The site on Cas2 poses a problem of mixed chemistry: its strands present aromatic and branched hydrocarbon side chains beside polar ones, while the neighbouring helices carry charges of both signs. A binder has to cover the greasy surface without stranding polar groups away from water. The target is the CRISPR-associated endoribonuclease Cas2 from Candidatus Brocadiales, and the binder is an antibody Fv. Every structure here is generated by a model, and every effect on binding is predicted from those structures, not measured.

Target sequence: MFVVVAYDISNDKRRTKLFKALKNFGTPVQYSVFECLLNKKDFKDMQKNVREITKRNKDKVRIYTLCGSCQDTIINIDTGQIRKRKEVIVV

Starting design: VH: DVQLVESGGGLVQPGGSRKLSCSASGFTLRDYAMHWVRQAPEKGLEWVAYIQARRSLGYYADTVKGRFTISRDDPKNTLFLQMTSLRSEDTAMYYCVRFDYNEYGHATAFWGQGTTLTVSS VL: DIVMTQATSSVPVTPGESVSISCRSSKSDFLSDLFNLLYWFLQRPGQSPQLLIYRVSDRASGVPDRFSGSGSGTAFTLTISRLEAEDVGVYYCMQRNIGRLTFGAGTKLELK

Predicted structure:
């Protein structure tokens, strides 16, 4: 599955720790944004790492999941309307 | 110092196969996403494929999907592009590239010197 | 598929002038729209490409401030002020999208 992780973490130590942890699952593509291609097991492991590192009432993490066929169909944006299938997981 | 050195190009018949190599030094290749970008003679740049850090699956341009496979050998710190069913349109200089962002959001790009593949009868 | 269009293939230039290079994407996706994943590269004659601009407008390390990027949505511009002779070469835009990267065809700057 195709996964995008975007985070906003004010604490420097937690932010650096999360960056290093996410490097085990994907590639940074922007400040505080990772692109990941994960199977179900790795996706669960990634979520566990994110929860262990972040503080629920301090840190914001958004996890966007796209299926393989949804990746291909997102290109329909060329009609001026966004037609995509995605799931947003807020941690 | 980051260095990327491509090899394995040369002359190949249409329909043939070839494996390009990229030796990395100055960094651990497994820790970074790696790309192949090609440039046909007197033409522009075309992205070919990339492989994520620490993963074996790659992404491919539509023009090469099903014919090319990106891979790496982590112990040898070497990236590969396995090419099959080669066509004259695959004739190009092939670059190995590391595109990356640090934890502060600063982007870097490191390019090799390229290796030339010629597909001609 | 996404197509990156650089409408001008070649521009004759004179040192000291300002020049702008346009880039337009046929569409954008979730990743590019939300995170501004638009890049500019320069390839000087006989050299490998080098990164100039990332995130639409951020200069890569060591890139002079005479290079600036702008734009949003599907339309983007690279501007070179006070052009120098060493700035000749081919300029490529690139957009990162979900599961792919797409270059423009390039715009060549040549001395008159």

Numbering is sequential along each chain rather than by an antibody scheme, and binder residues are marked heavy or light. The starting design serves as the current lead until a mutant outperforms it.

Changing light phenylalanine 35 to leucine leaves predicted binding about the same. In CDR-L1, the ring lies against target Ala6, Gln30 and Val33. Leucine retains the Val33 contact and a backbone hydrogen bond to Gln30, while contacts elsewhere shift, including a new hydrogen bond from heavy Tyr50 to target Thr27. These changes may offset one another.

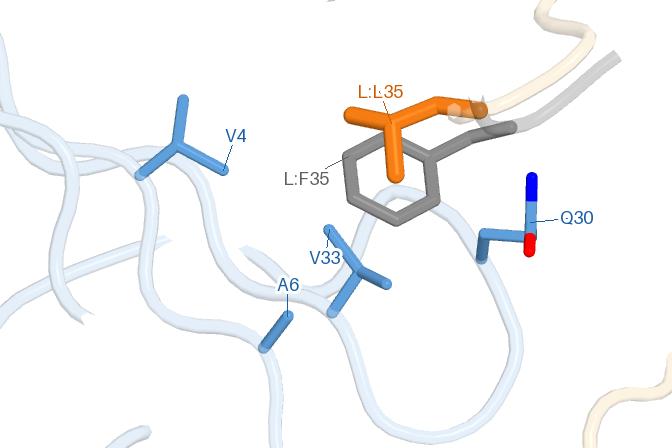
Light phenylalanine 35 to leucine, with the old side chain gray, the new one orange, and target Val4, Ala6, Gln30 and Val33 blue. Here and below, any dashes link polar atoms that lie close in one sampled model; the text goes by what most predictions agree on, which may be fewer bonds.

Heavy aspartate 31 to serine scores level with the current lead. This CDR-H1 aspartate makes a backbone hydrogen bond to target Lys23, which serine only grazes. Neither that bond nor the negative charge seems to count for much.

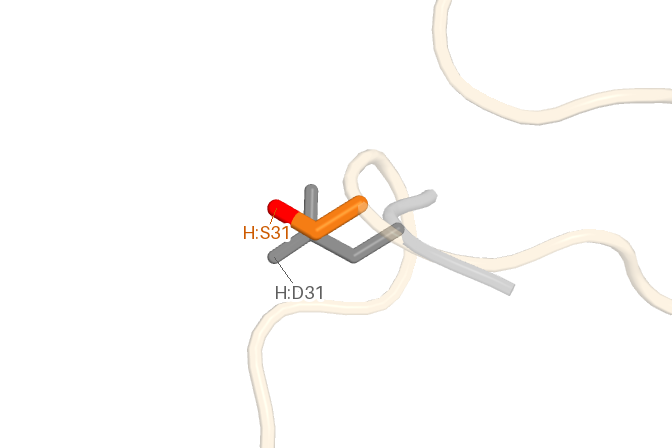
Heavy aspartate 31 to serine, with no target residue near enough to draw.

With light phenylalanine 30 to tryptophan, the modelled interface is no better or worse. The CDR-L1 phenylalanine rests on target Tyr64, and the larger indole also reaches Val4 and Leu66. Touching more hydrophobic surface does not by itself guarantee a gain.

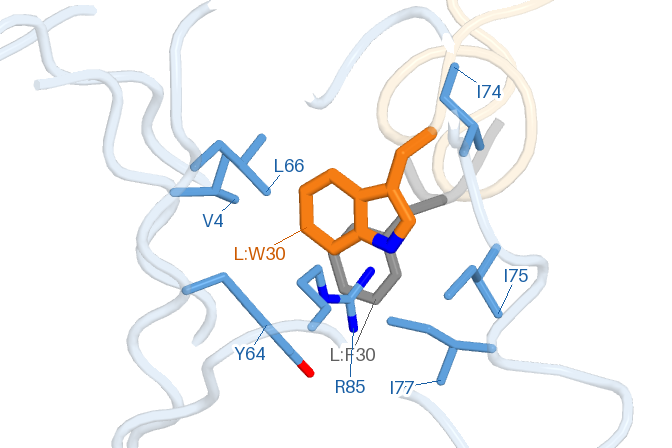
Light phenylalanine 30 to tryptophan, among target residues including Val4, Tyr64 and Leu66.

Pairing light serine 28 to tyrosine with light arginine 55 to glutamate makes little predicted difference. Light position 28 has no stable contact before or after. In CDR-L2, glutamate settles against target Gln30, which arginine only brushes, but light Phe35 stops packing there. Other hydrophobic contacts come and go, suggesting a rearrangement without net benefit.

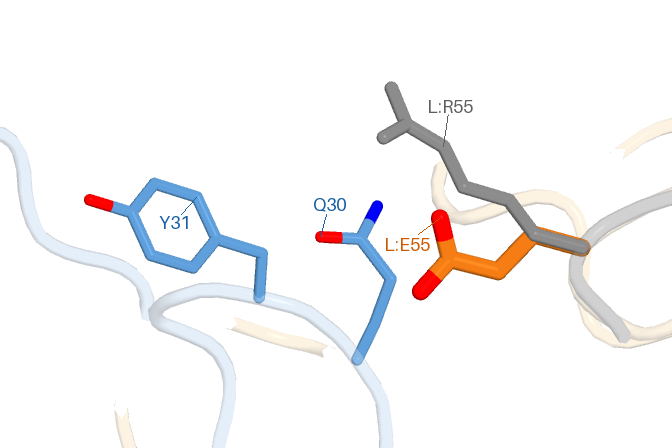
Light arginine 55 to glutamate, beside target Gln30 and Tyr31.

Light leucine 37 to proline gives a far poorer predicted binder. The CDR-L1 leucine sits against target Val29, whereas the mutant cannot be placed reliably on the target. Proline shortens the side chain's reach and constrains the backbone, so lost packing and a distorted loop are both plausible causes.

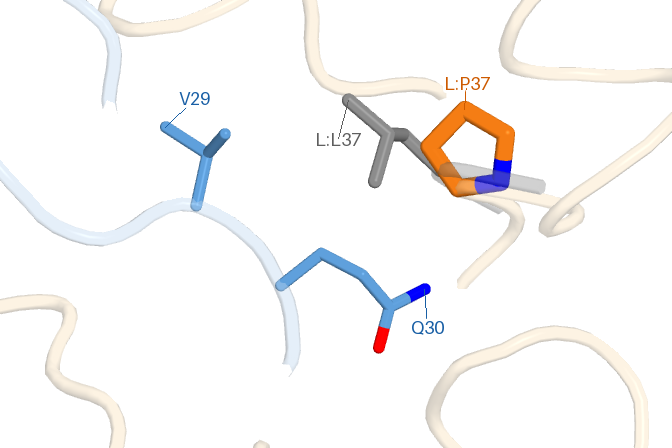
Light leucine 37 to proline, laid onto the earlier design's pose, with target Val29 and Gln30.

Substituting heavy glutamate 103 to serine brings a large predicted loss. From CDR-H3, glutamate hydrogen-bonds to target Thr16 and leans on Phe19, both in a helix. The mutant's binding mode is uncertain, but serine is probably too short to do both jobs.

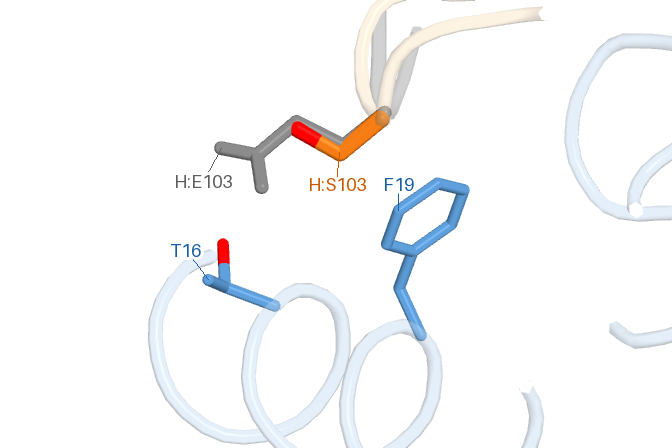
Heavy glutamate 103 to serine, with target Thr16 and Phe19.

With light arginine 55 to threonine, the modelled interface improves, and this mutant becomes the current lead. Threonine turns a glancing contact with target Gln30 into real packing, while light Phe35 gives up its own packing there. A compact, neutral side chain may suit the spot. The glutamate-bearing mutant makes the same exchange without a gain, however, so contacts alone do not explain the result.

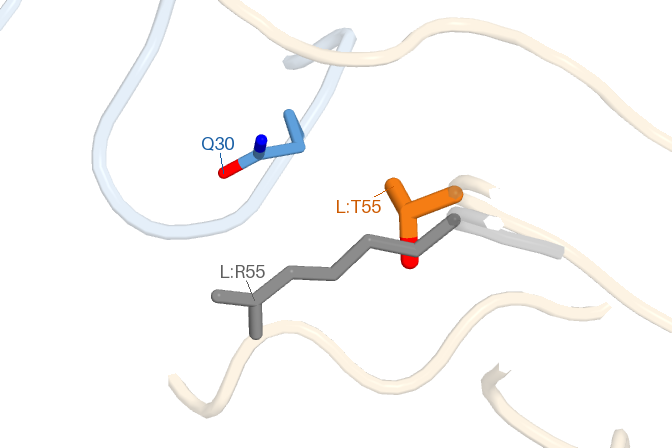
Light arginine 55 to threonine, next to target Gln30.

A mutant combining heavy leucine 57 to phenylalanine and heavy glycine 105 to isoleucine scores far below the current lead. Beforehand, heavy Leu57 in CDR-H2 contacts target Leu37, and heavy Gly105 in CDR-H3 just reaches target Tyr31. Afterwards, no dependable complex emerges. Both substitutions add bulk, and either could be responsible.

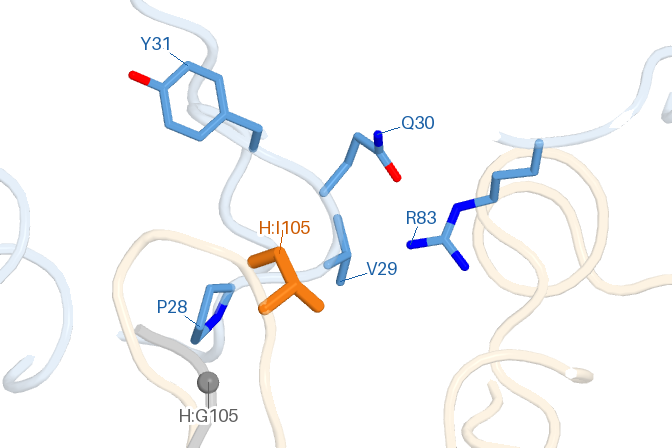
Heavy glycine 105 to isoleucine, near target Pro28, Val29, Gln30, Tyr31 and Arg83.

Heavy aspartate 31 to glutamine is expected to bind about as well as the current lead. The backbone hydrogen bond to target Lys23 persists. Taken with the serine mutant, this suggests a position tolerant of different polar side chains.

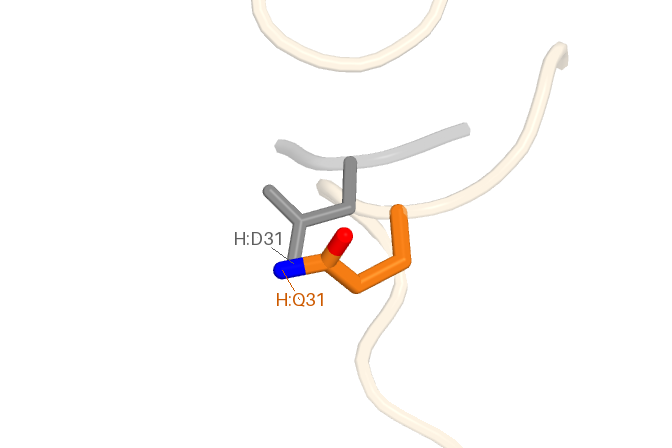
Heavy aspartate 31 to glutamine, with no target residue within drawing distance.

On changing heavy glycine 105 to methionine, the modelled interface deteriorates sharply. Glycine only skims target Tyr31, yet the mutant has no trustworthy placement. The loop may need glycine's small size or backbone freedom, which would also fit the isoleucine-bearing mutant. A residue can matter while touching very little.

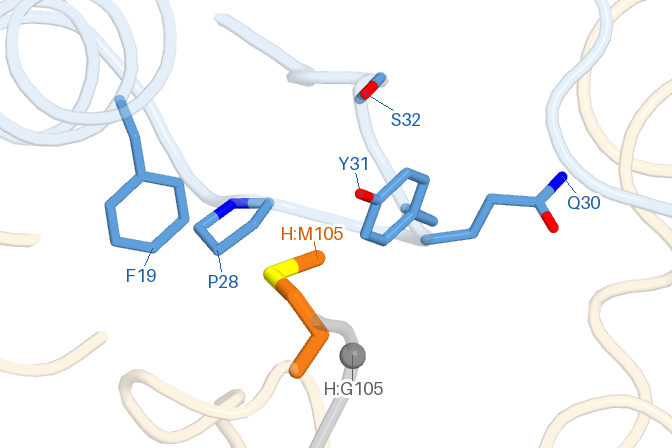
Heavy glycine 105 to methionine, with target Phe19, Pro28, Gln30, Tyr31 and Ser32.

Heavy tyrosine 101 to valine is a better predicted binder and is carried forward. Both residues pack from CDR-H3 against target Pro28, Val29 and Gln30. The tyrosine's hydrogen bond to the target Val29 backbone disappears, as does one from light Tyr39. Valine may fit this strand comfortably enough to outweigh them, since an interfacial hydrogen bond often merely replaces one made with water.

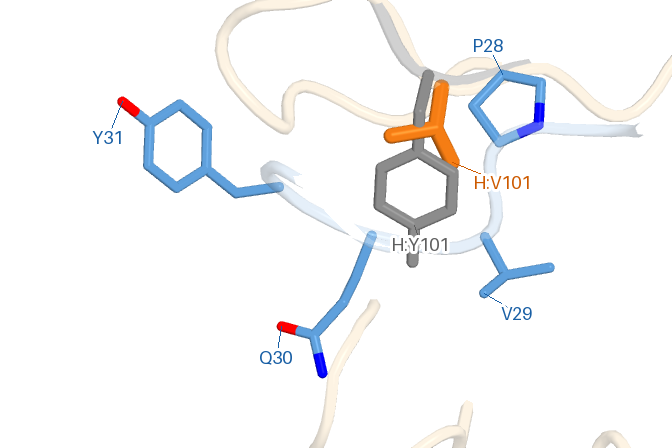
Heavy tyrosine 101 to valine, against target Pro28, Val29, Gln30 and Tyr31.

Changing heavy tyrosine 59 to leucine yields a predicted gain, and the substitution joins the current lead. This CDR-H2 position touches target Leu37 either way. The new contacts lie elsewhere: heavy Tyr50 hydrogen-bonds to target Thr27, light Leu31 meets target Leu66, and light Ile98 meets target Val4. The smaller side chain perhaps lets both chains settle more closely.

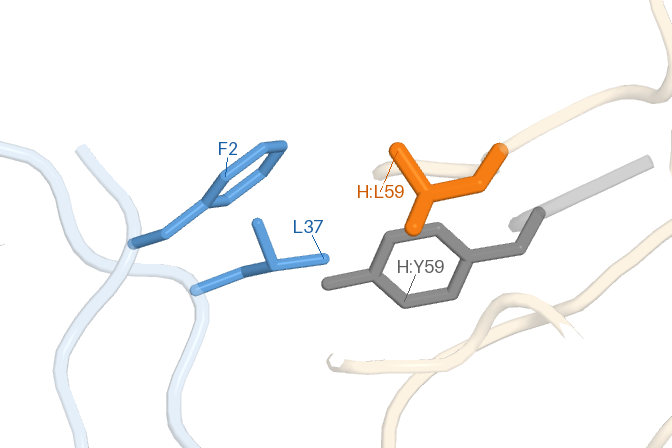
Heavy tyrosine 59 to leucine, with target Phe2 and Leu37.

Together, heavy tyrosine 50 to aspartate and light phenylalanine 35 to leucine score above the current lead, and both are kept. Heavy position 50, in CDR-H2, loses its hydrogen bond to target Thr27 and its packing with target Leu37. Light position 35 gives up target Val4, Ala6 and Tyr64 and its backbone bond to Gln30, and now only grazes Gln30, Val33 and Glu35. Heavy Arg54 gains contact with target Lys23, but heavy Ala33 and Gln52 lose contacts, so the contact changes do not account for the gain. The leucine alone is neutral in the starting design, but neither substitution is isolated in this background.

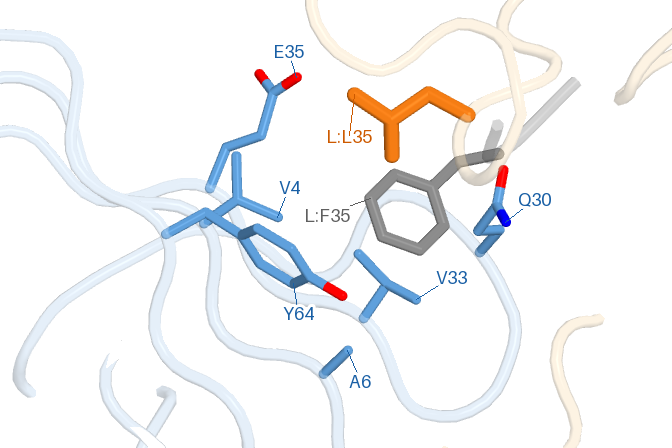
Light phenylalanine 35 to leucine, with target Val4, Ala6, Gln30, Val33, Glu35 and Tyr64.

Light leucine 31 to arginine is expected to be a much weaker binder. The CDR-L1 leucine covers target Val4 and Tyr64, while the mutant's position on the target is unresolved. Putting a charge on this hydrophobic patch probably costs too much in lost hydration.

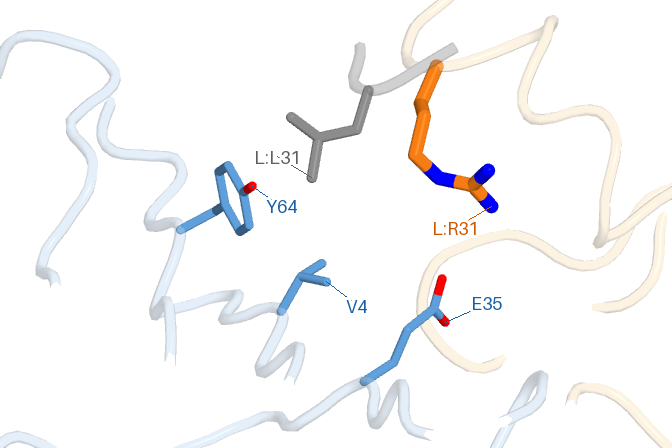
Light leucine 31 to arginine, laid onto the earlier design's pose, with target Val4, Glu35 and Tyr64.

Changing heavy valine 101 to tyrosine along with light threonine 55 to arginine causes a steep predicted loss. In the current lead, the valine packs along target Pro28 to Gln30, and the threonine now touches Gln30 only lightly. Restoring both starting residues leaves no reliable model of the complex, and this mutant cannot separate their effects.

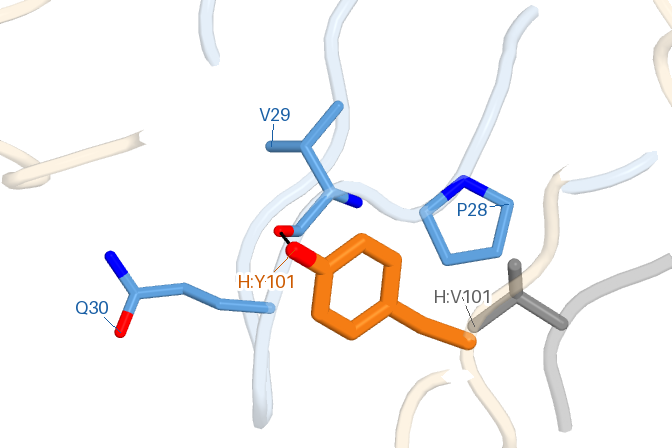
Heavy valine 101 to tyrosine, beside target Pro28, Val29 and Gln30.

Heavy valine 101 to tyrosine on its own scores far below the current lead, so it could account for the preceding loss. Like valine, tyrosine contacts target Pro28, Val29 and Gln30, but it does not recover its earlier hydrogen bond. With the partners unchanged, the likely difference is how well the bulky ring fits.

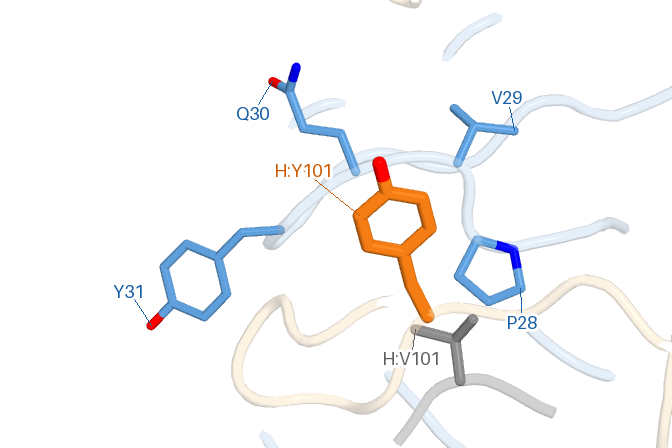
Heavy valine 101 to tyrosine, with target Pro28, Val29, Gln30 and Tyr31.

Heavy asparagine 102 to aspartate leaves the prediction essentially unchanged and is not adopted. Either CDR-H3 residue makes only marginal contact with target Phe19. Light Leu37 picks up a contact with target Gln30, but neither this nor the added charge has an evident effect.

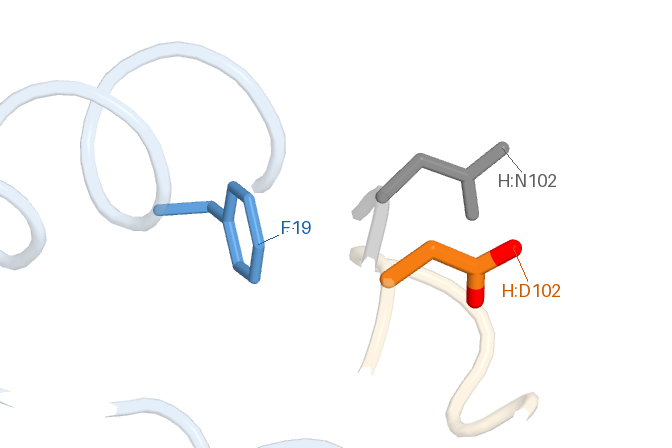
Heavy asparagine 102 to aspartate, near target Phe19.

With light leucine 37 to alanine, the modelled interface deteriorates greatly. Alanine loses the contact with target Val29, and a new one between light Leu31 and target Leu66 does not compensate. Since alanine lacks proline's backbone constraint yet also fares badly, leucine's hydrophobic reach appears to matter.

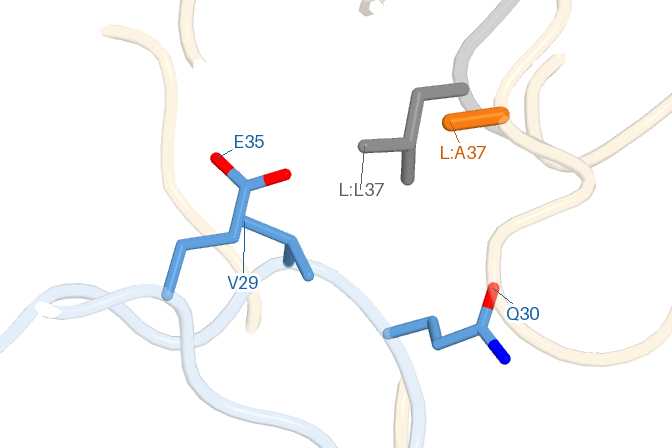
Light leucine 37 to alanine, with target Val29, Gln30 and Glu35.

The best design overall carries heavy tyrosine 50 to aspartate, heavy tyrosine 59 to leucine, heavy tyrosine 101 to valine, light phenylalanine 35 to leucine and light arginine 55 to threonine. It is a far better predicted binder than the start, and its interface is modelled with confidence.

Final design: VH: DVQLVESGGGLVQPGGSRKLSCSASGFTLRDYAMHWVRQAPEKGLEWVADIQARRSLGLYADTVKGRFTISRDDPKNTLFLQMTSLRSEDTAMYYCVRFDVNEYGHATAFWGQGTTLTVSS VL: DIVMTQATSSVPVTPGESVSISCRSSKSDFLSDLLNLLYWFLQRPGQSPQLLIYTVSDRASGVPDRFSGSGSGTAFTLTISRLEAEDVGVYYCMQRNIGRLTFGAGTKLELK

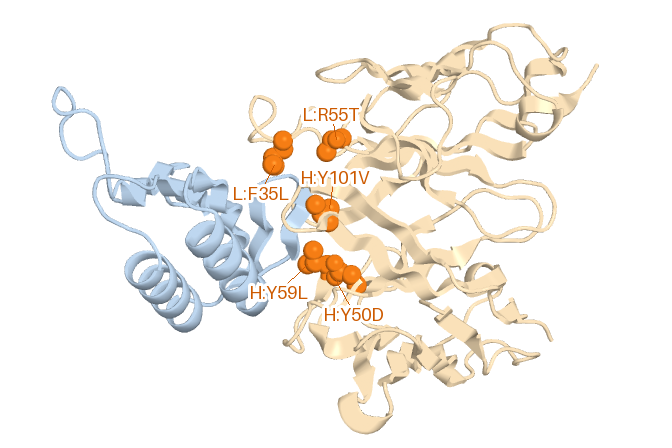
The whole final complex, with the target pale blue, the binder pale orange and side chains that differ from the start as orange spheres.

Against this target, the predictions favor aliphatic side chains of the appropriate size around target Val29: valine at heavy 101 and leucine at light 37. They favor hydrophobic cover for target Phe2, Val4, Ala6 and Tyr64, supplied by light Leu31 together with light Phe30, Leu34 and Ile98. On the helical side, they favor glutamate at heavy 103, reaching target Thr16 and Phe19. The model also retains salt bridges from heavy Arg55 to target Asp42 and from light Arg96 to target Glu35, plus a hydrogen bond from heavy Arg54 to target Asn24, though no mutant tests these.

Smaller residues are preferred at light 55 (threonine) and heavy 59 (leucine), as is the pair of heavy Asp50 and light Leu35. Heavy 31, heavy 102 and light 30 tolerate the substitutions tried. The predictions argue against bulk at heavy 105, tyrosine at heavy 101, arginine at light 31, and shortening either light Leu37 or heavy Glu103.